Student: How does a binder cover a greasy patch ringed with charges while also satisfying the hydrogen bonds of an exposed stretch of backbone? That is the problem at this site on a Desulfovibrio response regulator.

The target is: MSRPRVLIVEDNAVNREFLLAVLSRHGECATAPSGEDALELFQRTLLEGTPFDLVFMDVLLPGMDGLQALERIRDLERSAGRVEGNGAKVVVATALDDDQYAARAFSQDQAVSFIAKPLSVDRILSGLRRFGFLD

The starting 70-residue minibinder is: QENSSRFYIVYIPIEEESDDDDDKKSYEVYFYYRNGGGEDEFEVVIDSEDDDEDLDIVLELILRLRKLFQ

Tutor: The binder lays a helix and part of a sheet across the site. Every structure and outcome we discuss is a computed prediction, not a laboratory measurement.

Student: Binder F31, on the second strand, touches target V14, and helix residue D56 grazes target R25. Should F31W/D56Q be avoided?

Tutor: Yes, predicted binding drops sharply, with no reliable pose. Tryptophan may be too bulky, but the lost charge could also matter.

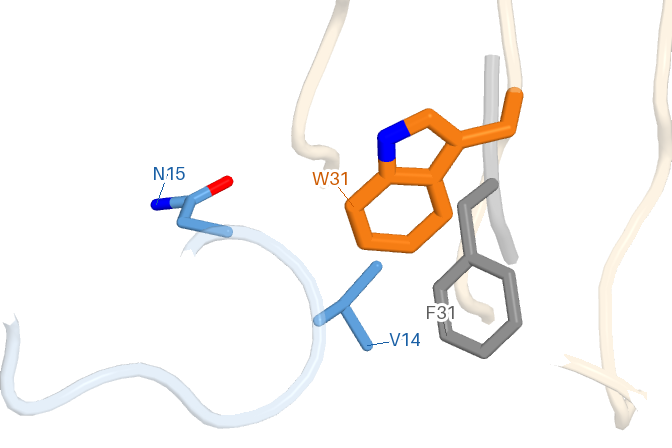
F31W beside target V14 and N15, with the old side chain gray, the new one orange and target residues blue. Throughout, dashed lines are the polar contacts of just the one model drawn; only those that persist from model to model count as bonds in the text.

Student: Binder L65, on the helix, rests against target V14 and E17. What happens with L65V?

Tutor: Expected binding decreases greatly, and the binder's placement is uncertain. Valine is shorter and suits helices less well, either of which might be responsible.

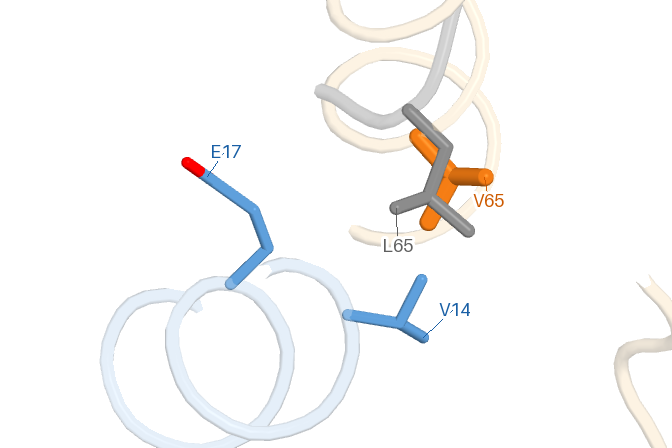
L65V near target V14 and E17.

Student: A turn further along, binder L68 touches target A13. Up, down or flat after L65T/L68Y?

Tutor: Far down, in the prediction, with no trustworthy complex. Threonine shares valine's short, branched shape, suggesting a similar problem, though tyrosine may contribute.

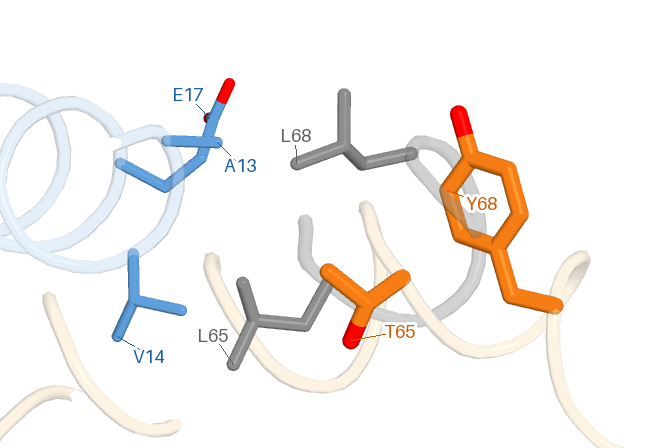
L65T/L68Y laid onto the earlier pose, with target A13, V14 and E17.

Student: Back to binder F31, against target V14. Which direction does F31V take binding?

Tutor: Downward: modelled binding deteriorates and the pose is unreliable. The smaller side chain perhaps covers V14 less well in this setting.

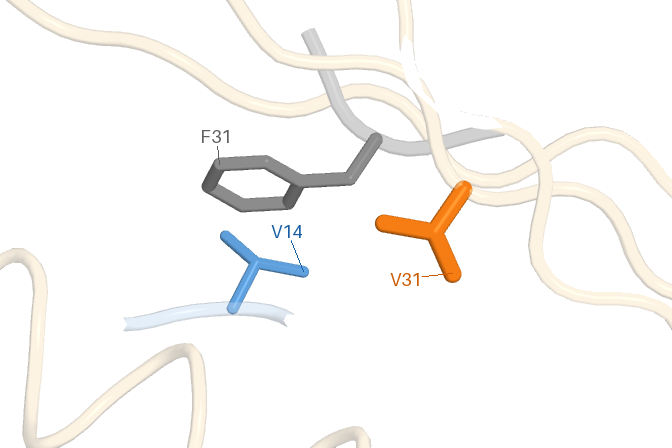
F31V beside target V14.

Student: On the helix, binder E53 forms a salt bridge with target R25, and binder I57 nestles against target V22, R25 and V121. Is E53Q/I57D worth pursuing?

Tutor: No, it is predicted to bind far worse, with no dependable placement. Burying aspartate among valines is probably costly, and glutamine cannot keep the salt bridge.

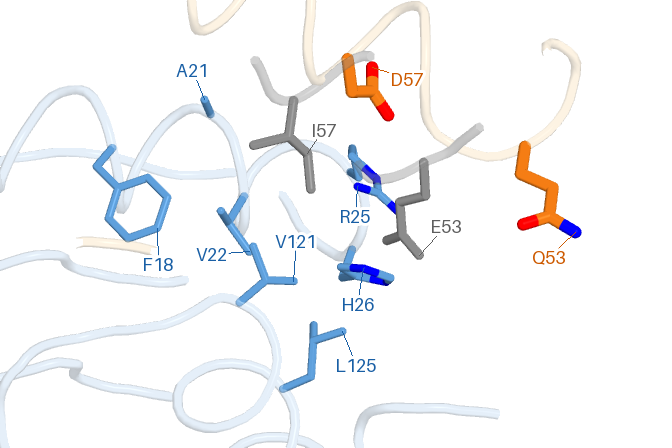
E53Q/I57D among target residues including V22, R25 and V121.

Student: On the third strand, binder V45 pairs its backbone with target L119 and V121 and touches S120, while binder L68 meets target A13. What does V45E/L68N do to affinity?

Tutor: It greatly reduces predicted affinity, leaving no credible pose. Glutamate may support the strand less well, and asparagine removes hydrophobic surface from the helix.

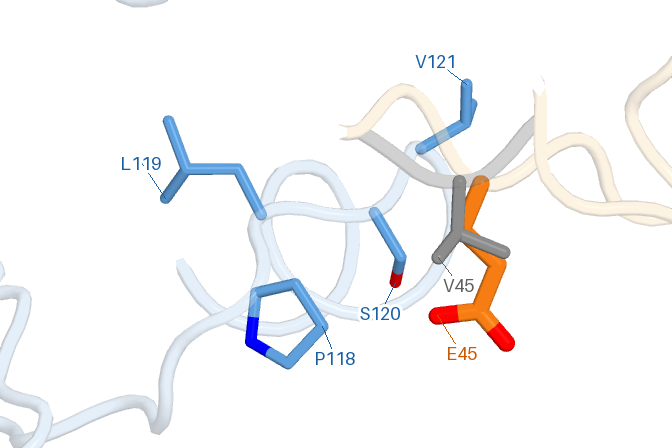
V45E laid onto the earlier pose, beside target P118 through V121.

Student: Binder E43, on the third strand, leans on target P118, and binder F31 on target V14. Should I avoid F31V/E43T?

Tutor: No, it boosts predicted binding, and this mutant becomes the baseline. V31 has no lasting target contact and T43 only brushes P118. Binder Y33 gains a hydrogen bond to target N12, while binder F42 leaves N12 for target N15 and F18. Since F31V alone hurts, E43T appears to make the difference, at least alongside V31, perhaps because threonine favors strands.

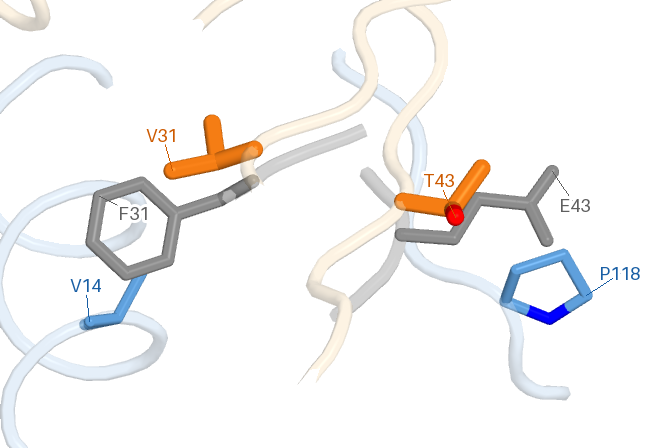
F31V/E43T with target V14 and P118.

Student: Binder F42 now covers target V14, N15 and F18, and binder E53 pairs with target R25 and hydrogen-bonds to H26. What happens if I introduce F42L/E53L?

Tutor: Computed binding decreases steeply, and no convincing complex emerges. Leucine cannot make E53's polar contacts, a plausible cause, but the two effects aren't separated.

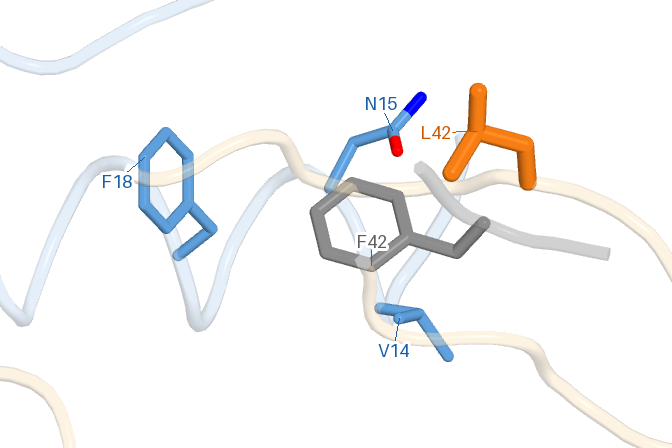
F42L laid onto the earlier pose, near target V14, N15 and F18.

Student: Binder V45 pairs with the target's backbone, and helix residue L61 touches target F18. Up, down or flat for V45I/L61M?

Tutor: A long way down, as modelled. Both changes look conservative, and without a reliable pose the contacts offer no explanation.

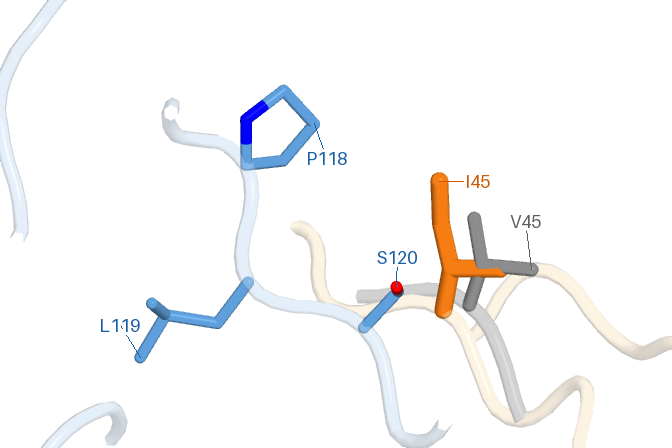
V45I beside target P118, L119 and S120.

Student: Take binder F42 alone, on the third strand against target V14, N15 and F18. Which way does F42Q move binding?

Tutor: Upward: predicted binding improves, and F42Q joins the baseline. Q42 touches target N12, V14 and N15, giving up F18. Binder V31 now reaches V14, and binder L61 and L65 reach target E17, although binder I46 loses target V121 and binder L68 loses V14. An amide probably suits this asparagine-lined rim better than a hydrocarbon does.

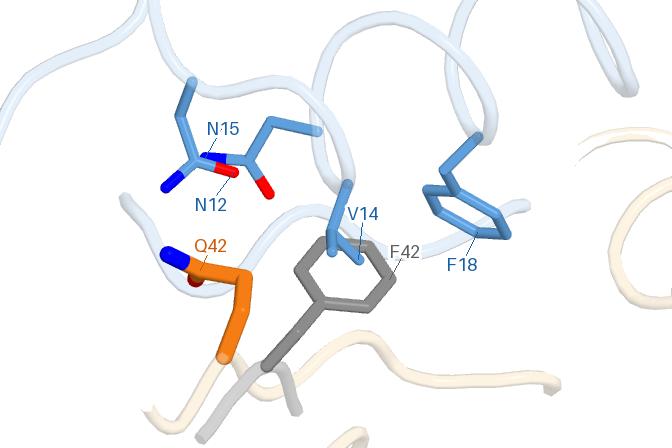
F42Q with target N12, V14, N15 and F18.

Student: Binder I9, on the first strand, and S26, in a loop, make no consistent target contact. Is I9K/S26P worth pursuing?

Tutor: No, expected binding is far worse and the docking is doubtful. The damage is presumably indirect, with lysine or proline disturbing the binder's fold.

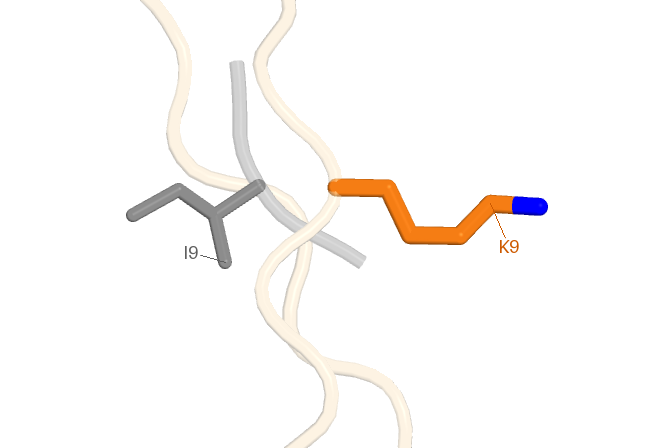
I9K, with no target residue close enough to draw.

Student: On the helix, binder D56 now forms a salt bridge with target R25, and binder L61 touches target E17 and F18. What does D56E/L61F do to affinity?

Tutor: It raises predicted affinity, so both changes enter the baseline. E56 keeps the bridge and also lies against R25. F61 reaches target V14 as well as E17 and F18, while binder L65 loses E17. Longer reach and broader aromatic coverage could each help; neither is tested alone.

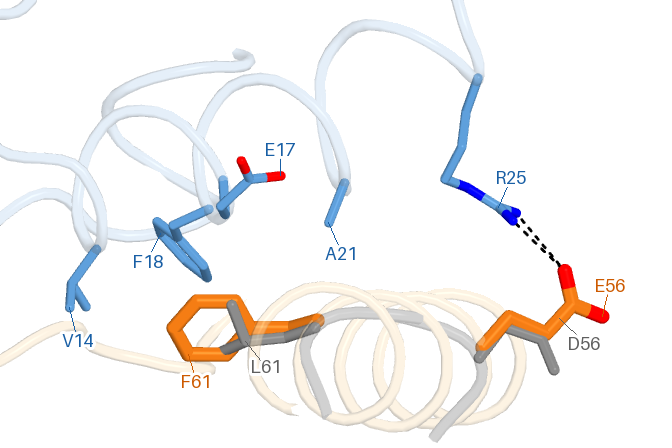
D56E/L61F with target V14, E17, F18, A21 and R25.

Student: Binder Y33, on the second strand, hydrogen-bonds to target N12 and touches V14. Binder R64 forms a salt bridge with target E17 and lies along L20 and A21. Should Y33K/R64P be avoided?

Tutor: Yes, modelled binding drops heavily, with no secure pose. Proline probably disrupts the helix, and both side chains making those contacts are gone.

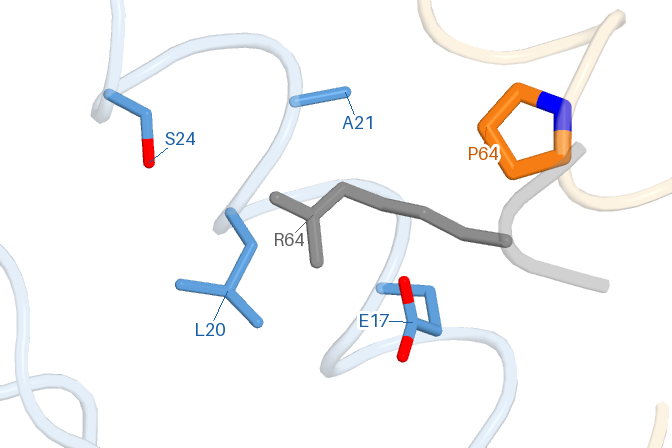
R64P near target E17, L20, A21 and S24.

Student: Binder N3, in a loop, and D40, on the third strand, have no stable target contact. What happens with N3P/D40K?

Tutor: Predicted binding stays about the same, so the baseline stands. Binder Q42 gains a hydrogen bond to target N12, without evident benefit. These positions seem peripheral.

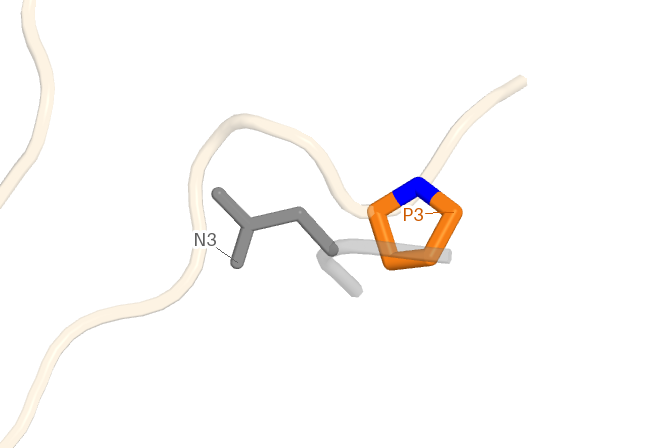
N3P, with the old binder laid onto the new pose and no target residue close enough to draw.

Student: Binder E60 sits against target A21. Up, down or flat after E60P?

Tutor: Sharply down, by prediction, and the binding mode is unclear. Proline lacks a backbone amide hydrogen and likely distorts the middle of the contact helix.

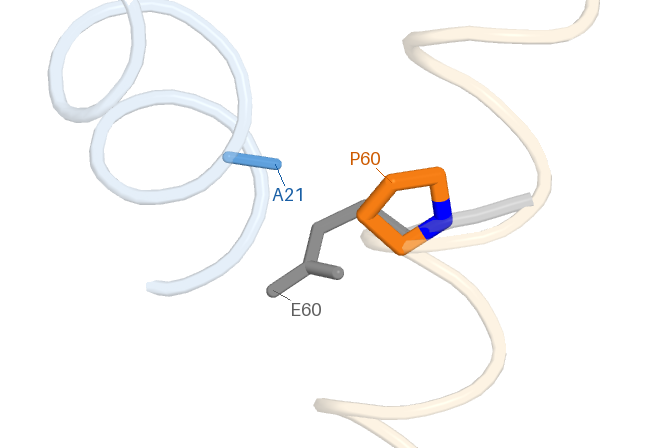
E60P beside target A21.

Student: Binder V45 touches target P118 and S120 and pairs with L119 and V121. Binder F61 covers target V14, E17 and F18. Which direction for V45Y/F61L?

Tutor: Downward: computed binding deteriorates greatly. Y45 loses the backbone bond to L119, and L61 misses V14. Binder E53 also loses target H26, and binder I46 replaces S48 against V121. Weaker strand pairing and thinner packing may share the blame.

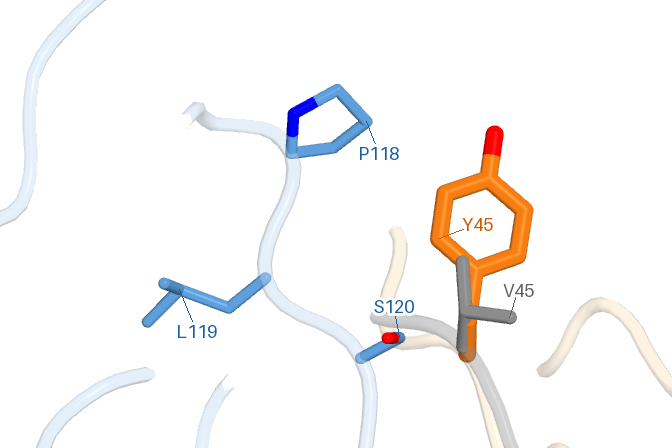
V45Y with target P118, L119 and S120.

Student: Binder loop residue D47 hydrogen-bonds to target S120 and the backbone of V121 and D122, close to D122's like charge. Binder E56 pairs with target R25. Is D47E/E56Q worth pursuing?

Tutor: No, this mutant is predicted to bind far worse. E47 keeps the same contacts, but Q56 makes only a hydrogen bond to R25. Binder S48 and I57 lose target V121 and V22, respectively. The missing salt bridge is a reasonable suspect, though the longer E47 could shift the loop.

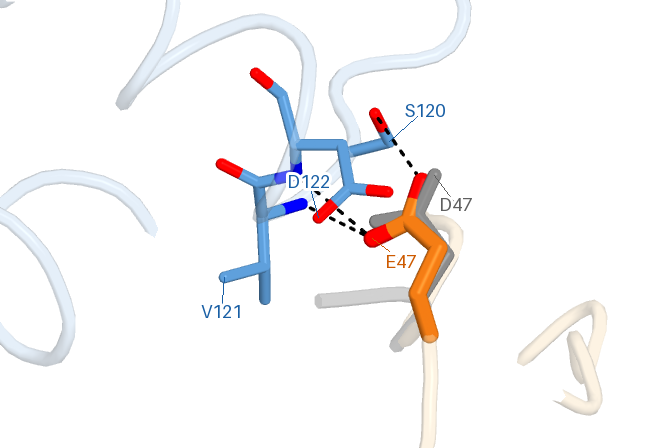
D47E beside target S120, V121 and D122.

Student: Which design comes out best?

Tutor: The one carrying F31V/F42Q/E43T/D56E/L61F. Its predicted binding is far better than the starting design's, and its interface is modelled with confidence.

Its sequence is: QENSSRFYIVYIPIEEESDDDDDKKSYEVYVYYRNGGGEDEQTVVIDSEDDDEDLEIVLEFILRLRKLFQ

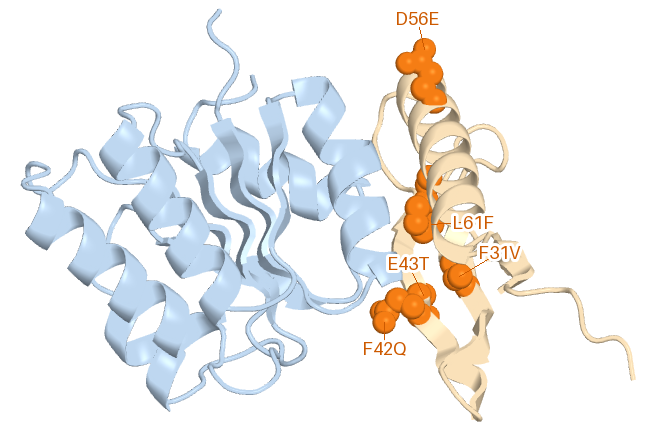
The final complex, with the target pale blue, the binder pale orange and side chains that differ from the start as orange spheres.

Student: So what does this target want from a binder?

Tutor: The predictions favor a hydrophobic center. Binder V44, I46 and F61 meet target F18; binder V31, F61 and L65 meet target V14; and binder I57 meets target A21, V22 and V121. Alongside, they favor a strand paired with target L119 and V121, with valine at binder position 45 and, at least with V31, threonine at 43.

At the rim they favor polar partners: binder Y33 and Q42 hydrogen-bonding to target N12 and N15, binder D47 to target S120, acidic binder E53 and E56 around target R25, and basic binder R64 opposite target E17.

They disfavor proline in the contact helix and short, branched residues at binder position 65. Replacing V45, putting a charge at 57 or neutralizing the acids facing R25 also looks risky, though that evidence comes only from paired changes.